# Substitutions in a nanobody against a bacterial carbonic anhydrase

Target, a bacterial carbonic anhydrase: MAKGKFGTSINCMDGRVQLPMIDWMKENFGVDYVDMVTEPGPDKIVSSCSPGRLRGIQEKVKISVDKHGSKHVVIAGHDDCAGHPVSREKHIEDIKAAMQVIKGWGLPVSIYGVWINSAWQVELIDTIEAA

Starting nanobody, numbered sequentially like the target: EVQLVESGGGLVQPGGSLRLSCAASGFIIRHYIFSWVRQAPGKGLEWIGRINIVSQTKYNPSLKSLVTISRDNSKNTLYLQMNSLRAEDTATYYCARGAGGNYSAYDIWGQGTTVTVSS

Modelled complex:
Amino acid sequence: MAKGKFGTSINCMDGRVQLPMIDWMKENFGVDYVDMVTEPGPDKIVSSCSPGRLRGIQEKVKISVDKHGSKHVVIAGHDDCAGHPVSREKHIEDIKAAMQVIKGWGLPVSIYGVWINSAWQVELIDTIEAA
Amino acid sequence: EVQLVESGGGLVQPGGSLRLSCAASGFIIRHYIFSWVRQAPGKGLEWIGRINIVSQTKYNPSLKSLVTISRDNSKNTLYLQMNSLRAEDTATYYCARGAGGNYSAYDIWGQGTTVTVSS
Repeated sequence: MAKGKFGTSINCMDGRVQLPMIDWMKENFGVDYVDMVTEPGPDKIVSSCSPGRLRGIQEKVKISVDKHGSKHVVIAGHDDCAGHPVSREKHIEDIKAAMQVIKGWGLPVSIYGVWINSAWQVELIDTIEAA
Repeated sequence: EVQLVESGGGLVQPGGSLRLSCAASGFIIRHYIFSWVRQAPGKGLEWIGRINIVSQTKYNPSLKSLVTISRDNSKNTLYLQMNSLRAEDTATYYCARGAGGNYSAYDIWGQGTTVTVSS
């Protein structure tokens, strides 16, 4: 088991969101490190159940949980996302749908849906408690 | 409806201690962060500290040795323990739920409980 406390973030590869997400998770969950699982527009990818790309994300999340002991998984959408150029409202729908897909993986984690706004601040949208 | 209700305020002697409670209803506190904030008569808001999802705390440096914030998820309640109280600690004390994890952005506030420190 790796040393220290880990959290898991599924967020966009966009460089503007990396530090805001890391800082938010360290503050809110008291973790030492954040495993960053990135894709372009991952709220869209996870919510639409795209088989090949979804499996890749799931495998990385399982590693974060099983090997690093992560107990908190975040799925994020963000403002001005090239991989998912839609309204905030549509992003919120996709974030919530993605949370349900992640819940279906049966991992012993709490799941958090977040929106990263135009000021690069993290807004908590919804939560699912670990079973 | 979502509420925070503070209690435990009142009159206390200088040097005394007091424990304030903040009871949540309409939601479960487990996945949220909370701050305690106070407002002395005729003054602005002063941040006391916050408690995050895993019960880690941060405090206003000027108050750090005098206060302790805790939470009891099973009772859906937050607490503020205050010690060595002085006249300048007379204020209305509020608990607030953080919006999106930003300590200065709160979406739910209690109505407050008044603490008076006087001989």

All structures and outcomes described here are computed predictions that no measurement has verified.

## Trial 1: G100→L

G100→L moves predicted binding sharply upward. The starting nanobody has no reliable placement on the target, whereas the variant settles with L100, in CDR3, against target Q121 and E123. Leucine probably supplies a nonpolar surface for the methylene groups of these strand residues, and it may also restrain a loop that glycine leaves flexible. This variant becomes the parent sequence.

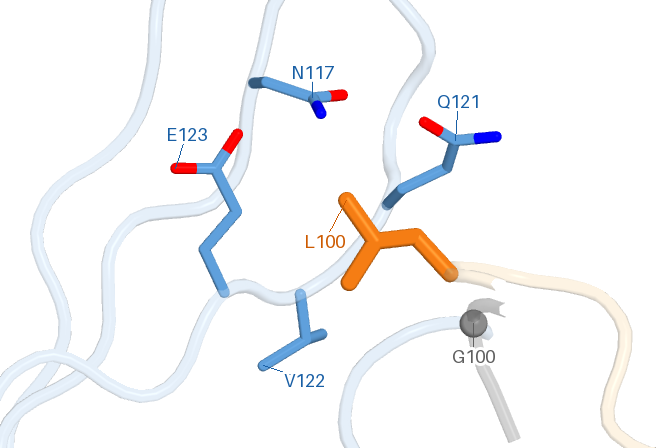
G100→L near target N117, Q121, V122 and E123, with the old binder laid onto the new pose (old residue gray, new orange, target blue). Dashes in these pictures mark polar contacts in a single prediction; the discussion ignores those that don't recur across predictions.

## Trial 2: G101→T

With G101→T, interaction with the target is predicted to be strongly disfavoured. Binder G101 only grazes target Q121, yet threonine leaves no dependable pose. The loop may need a backbone conformation, or a close approach, that a β-branched residue cannot manage. Glycine stays.

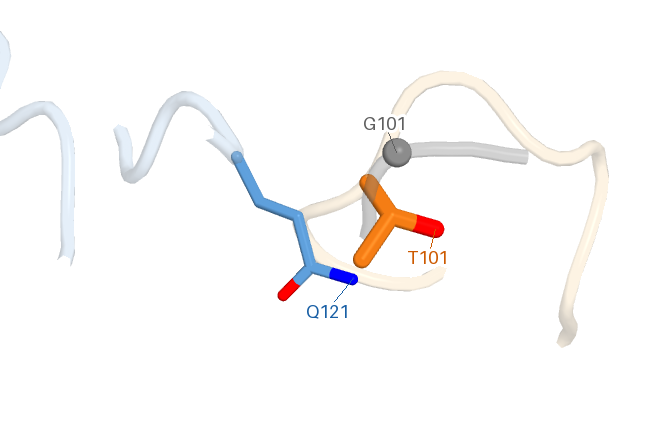
G101→T beside target Q121.

## Trial 3: Q56→E

The binder with Q56→E roughly matches the parent sequence in predicted binding. In CDR2, Q56 hydrogen-bonds to the backbone of target F29 and G30, while glutamate instead forms a salt bridge with target K5. This looks like an even exchange of polar interactions, and Q56 is retained.

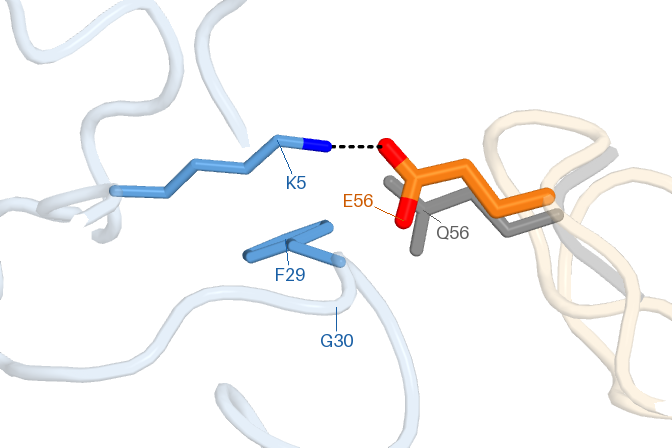
Q56→E with target K5, F29 and G30.

## Trial 4: L100→N

In the L100→N variant, the modelled hold on the target is weaker. Asparagine still touches target E123 and gains a backbone hydrogen bond to target W24, but gives up target Q121.

Other loops shift too. Binder H31 moves from target L124 to T127, binder I53 leaves target Y112, and binder Q56 loses its hydrogen bond to the target F29 backbone. The polar replacement seems to seat the whole nanobody less well, so leucine stays.

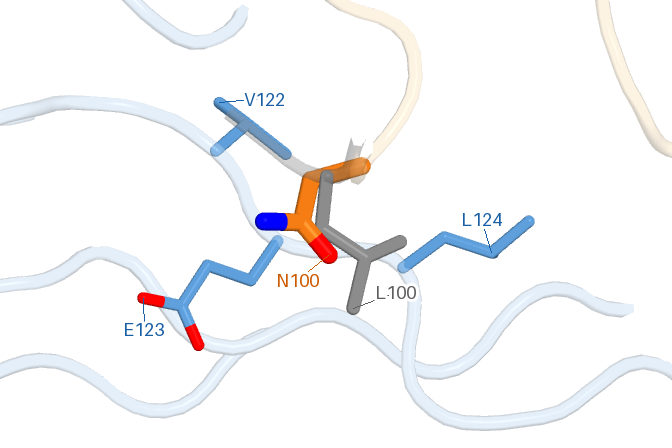
L100→N near target V122, E123 and L124, with the old binder laid onto the new pose.

## Trial 5: V54→I/Q56→E/L100→I

Against the target, V54→I/Q56→E/L100→I is predicted to perform worse than the parent sequence. In CDR2, I54 keeps valine's contact with target F29 and adds target H72, while E56 again trades backbone hydrogen bonds for target K5. Binder I100 meets target Q121 and E123, as leucine does.

These contacts do not explain the loss. Since Q56→E is neutral alone, suspicion falls on the isoleucines, but the trial cannot separate their effects. None of the substitutions is kept.

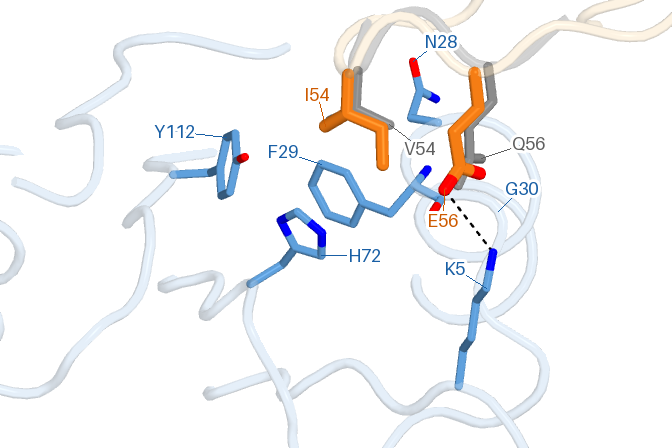
V54→I/Q56→E among target K5, F29, G30 and H72.

## Trial 6: H31→Y

H31→Y moves predicted binding in neither direction. Both histidine and tyrosine at this CDR1 position rest on target L124, so either flat ring apparently covers the leucine adequately. The parent sequence keeps H31.

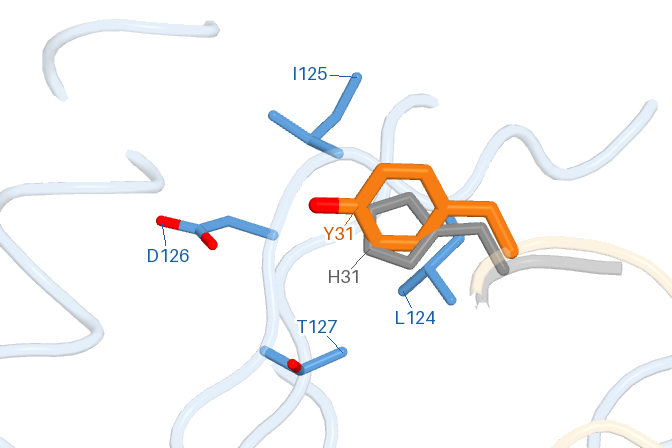
H31→Y alongside target L124 to T127.

## Trial 7: R30→E

With R30→E, interaction with the target is expected to be essentially unaffected. In CDR1, arginine only brushes target E129, and glutamate only brushes target T127. Binder Y103 also picks up contact with target D23, without net benefit. Tolerance of a charge reversal suggests that binder position 30 is peripheral. The substitution is not carried forward.

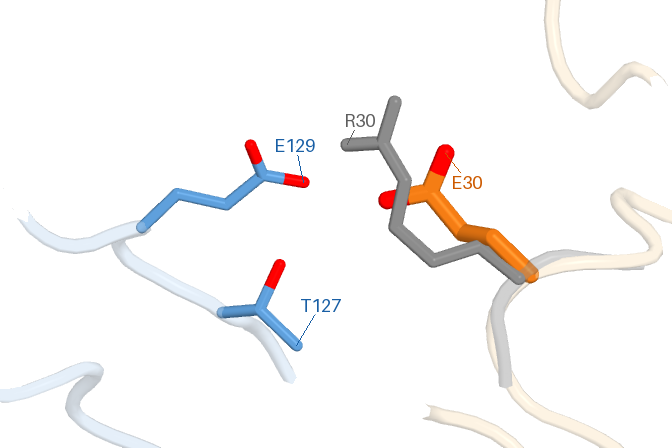
R30→E near target T127 and E129.

## Trial 8: I33→P

The binder with I33→P falls far short of the parent sequence in predicted binding. I33, in CDR1, lies against the target helix at E27 and N28, and with proline the complex is no longer well defined. Proline probably both removes that packing and distorts the local backbone, having a constrained ring and no amide hydrogen. Isoleucine stays.

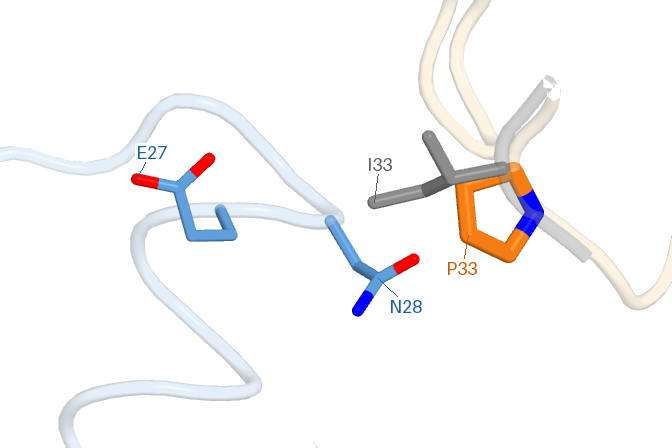
I33→P facing target E27 and N28.

## Trial 9: I29→F

In the I29→F variant, the computed hold on the target is stronger. Neither residue at this CDR1 position makes lasting contact with the target, so the interface offers no direct explanation. This side chain commonly points into the nanobody core, where phenylalanine may support the loop better. The variant becomes the parent sequence.

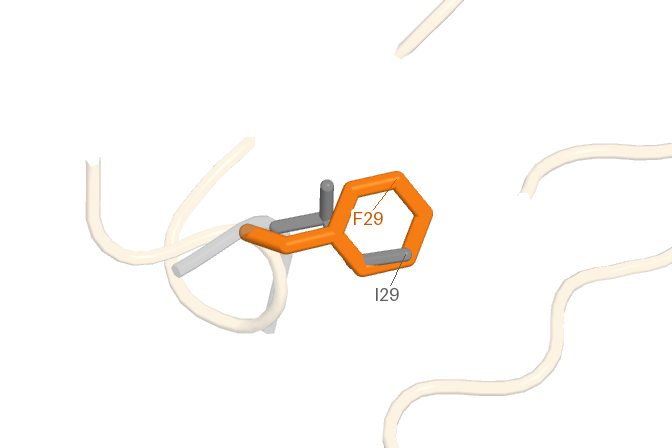
I29→F in the binder, with no target residue close enough to draw.

## Trial 10: H31→Y

On the new parent sequence, H31→Y is again predicted to perform on par. Histidine now both rests on target L124 and hydrogen-bonds to its backbone. Tyrosine spreads across target L124, I125 and T127 and bonds to the I125 backbone instead. The broader footprint brings no clear advantage, and H31 is retained.

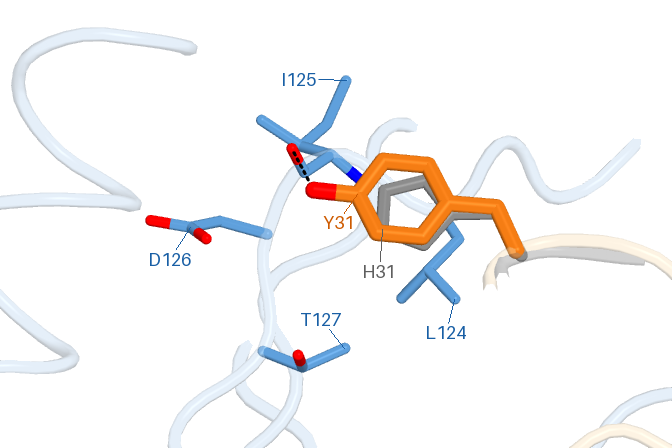
H31→Y against target L124, I125, D126 and T127.

## Trial 11: L100→R

L100→R sends predicted binding downward. In this parent sequence leucine leans on target Q121. Arginine keeps that contact and adds both packing and a salt bridge with target E123. An exposed ion pair may not repay the cost of desolvating and ordering so long a side chain. Leucine stays.

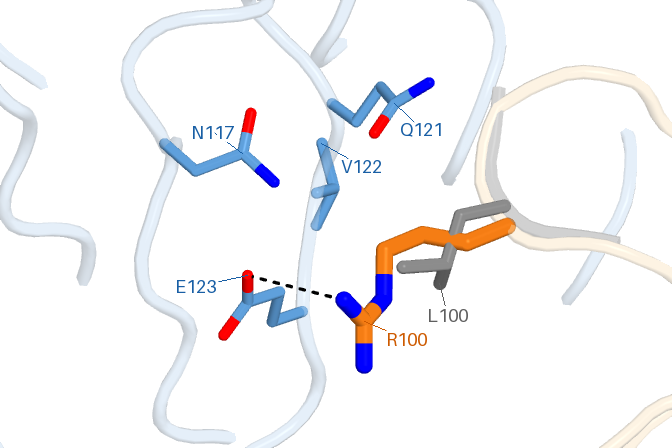
L100→R with target N117, Q121, V122 and E123.

## Trial 12: N52→E

With N52→E, the modelled interaction is heavily disfavoured. N52, in CDR2, sits against target N28 and hydrogen-bonds to the backbone of target E27 and N28, near the end of the helix. The glutamate variant finds no convincing placement. Backbone carbonyls at a helix end suit a hydrogen-bond donor, so a longer, negatively charged acceptor is probably a poor partner. Asparagine is kept.

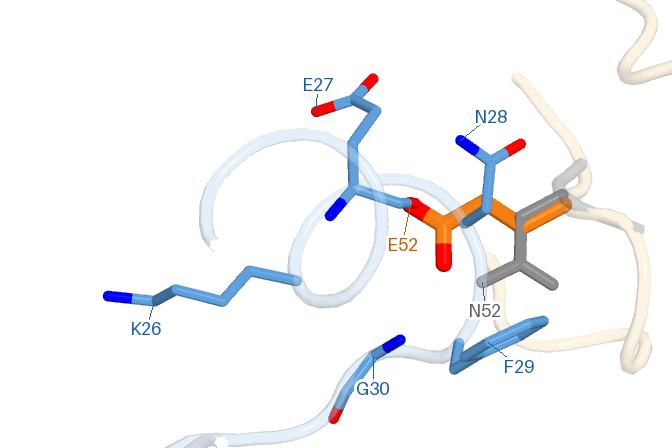
N52→E beside target K26 to G30.

## Trial 13: I53→L

The binder with I53→L is computed to bind about as well as the parent sequence. I53, in CDR2, nestles among target W24, N28 and F29. Leucine gives up W24 but keeps the others, and its backbone hydrogen-bonds to that of N28. Meanwhile, binder H31 and Q56 lose their bonds to the backbone of target L124 and F29, respectively. The changes appear to balance, and I53 stays.

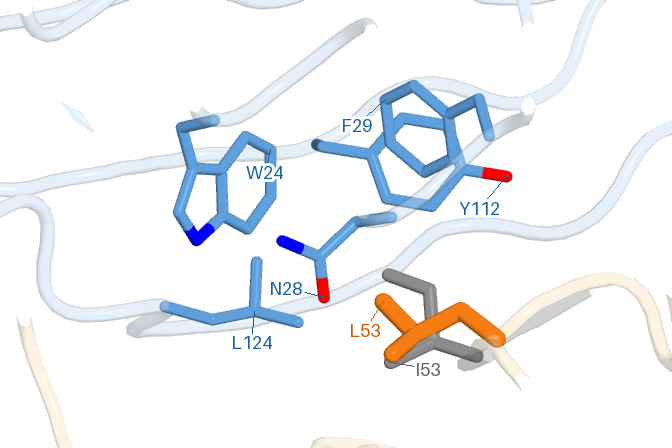
I53→L among target W24, N28, F29, Y112 and L124.

## Trial 14: N52→R

In the N52→R variant, the predicted hold on the target is much weaker. No reliable pose replaces the one in which asparagine bonds to target E27 and N28. Arginine can donate hydrogen bonds, so that ability alone seems insufficient. With both charges failing, the likely requirement is a short, neutral side chain, and N52 remains.

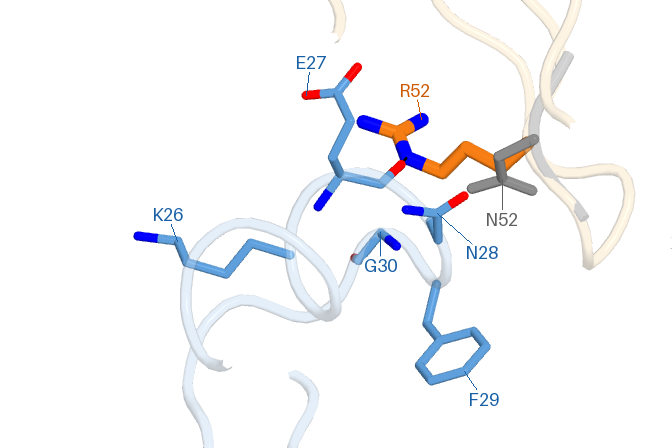
N52→R beside target K26 to G30.

## Trial 15: I53→H

Against the target, I53→H is predicted to perform far worse than the parent sequence. Isoleucine's packing against target W24, N28 and F29 gives way to an uncertain placement. Since leucine is tolerated, this largely aromatic patch appears to prefer an aliphatic partner to a polar ring. Isoleucine stays.

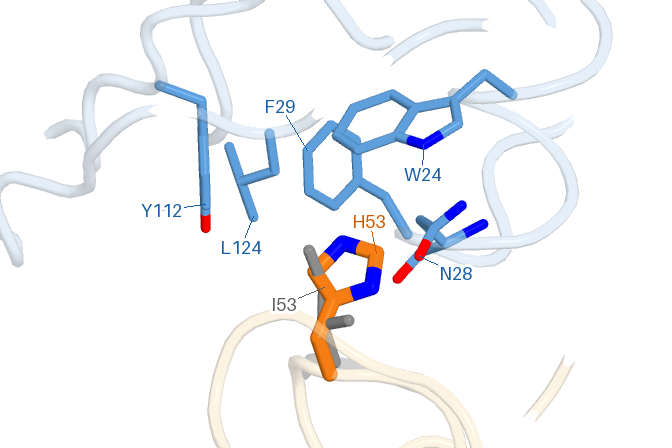
I53→H near target W24, N28, F29, Y112 and L124, with the variant laid onto the earlier design's pose.

## Trial 16: L100→Y

L100→Y drives predicted binding steeply downward. Tyrosine keeps leucine's contact with target Q121 and also reaches target E123, so the contacts alone do not account for the drop. Taken with the other variants here, it suggests that a medium-sized nonpolar side chain fits better than a bulky ring. Leucine is retained.

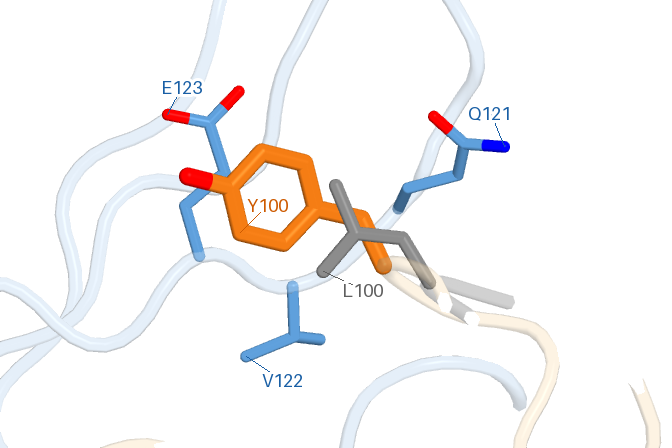
L100→Y over target Q121, V122 and E123.

## Trial 17: R30→S/H31→F/F34→M

With R30→S/H31→F/F34→M, all in CDR1, interaction with the target is predicted to be favoured. Serine drops arginine's glancing contact with target D126 and T127. Phenylalanine gives up histidine's hydrogen bond to the target L124 backbone but lies along target L124, I125, D126 and T127. Binder position 34 has no persistent target contact before or after.

Nonpolar coverage of the strand could help, although tyrosine also broadens that contact without benefit. M34 might instead improve packing beneath the loop, and no substitution can be credited alone. All are carried forward.

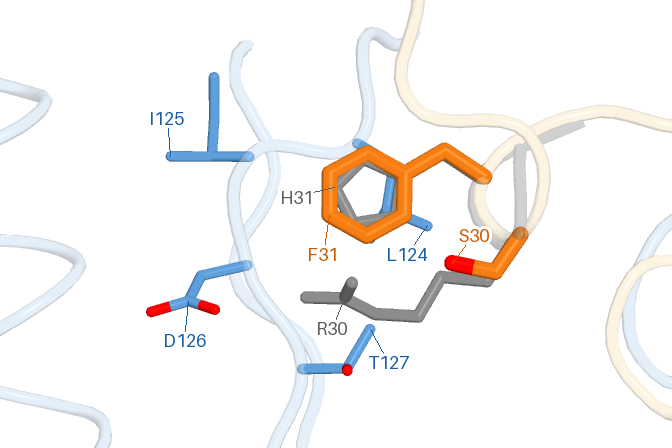
R30→S/H31→F alongside target L124 to T127.

## I29→F/R30→S/H31→F/F34→M/G100→L

This combination is the best design overall, with a confidently modelled interface and far better predicted binding than the start.

Final nanobody: EVQLVESGGGLVQPGGSLRLSCAASGFIFSFYIMSWVRQAPGKGLEWIGRINIVSQTKYNPSLKSLVTISRDNSKNTLYLQMNSLRAEDTATYYCARGALGNYSAYDIWGQGTTVTVSS

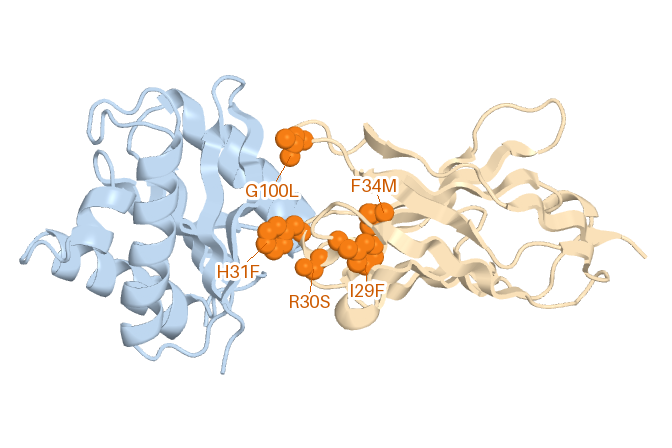
The whole final complex, with the target pale blue, the binder pale orange and the side chains that differ from the start as orange spheres.

## What the target wants from a binder

The predictions favour a binder that engages both the target helix from D23 to F29 and the strand residues from Q121 to T127. At the helix, they favour a short, neutral amide at binder position 52 for the backbone of target E27 and N28, and isoleucine or leucine at binder position 53. Around these, binder I33 covers target E27 and N28, binder V54 touches target F29, and binder position 56 accepts glutamine or glutamate. Binder R50 forms a salt bridge with target E27, and binder Y103 lies on target D23, W24 and E27, although no trial varies either.

Along the strand, the preference is for leucine at binder position 100, against target Q121, with glycine next to it at 101. A ring at binder position 31 covers target L124, and the best version has phenylalanine there together with binder S30 and M34. Binder F29 is favoured as well, apparently through an indirect effect.

Within the binder, the predictions argue against long charged residues at 52, histidine at 53, proline at 33, threonine at 101, and glycine, asparagine, arginine or tyrosine at 100. An added contact or salt bridge does not by itself improve predicted binding, and side-chain fit and loop shape appear to matter more.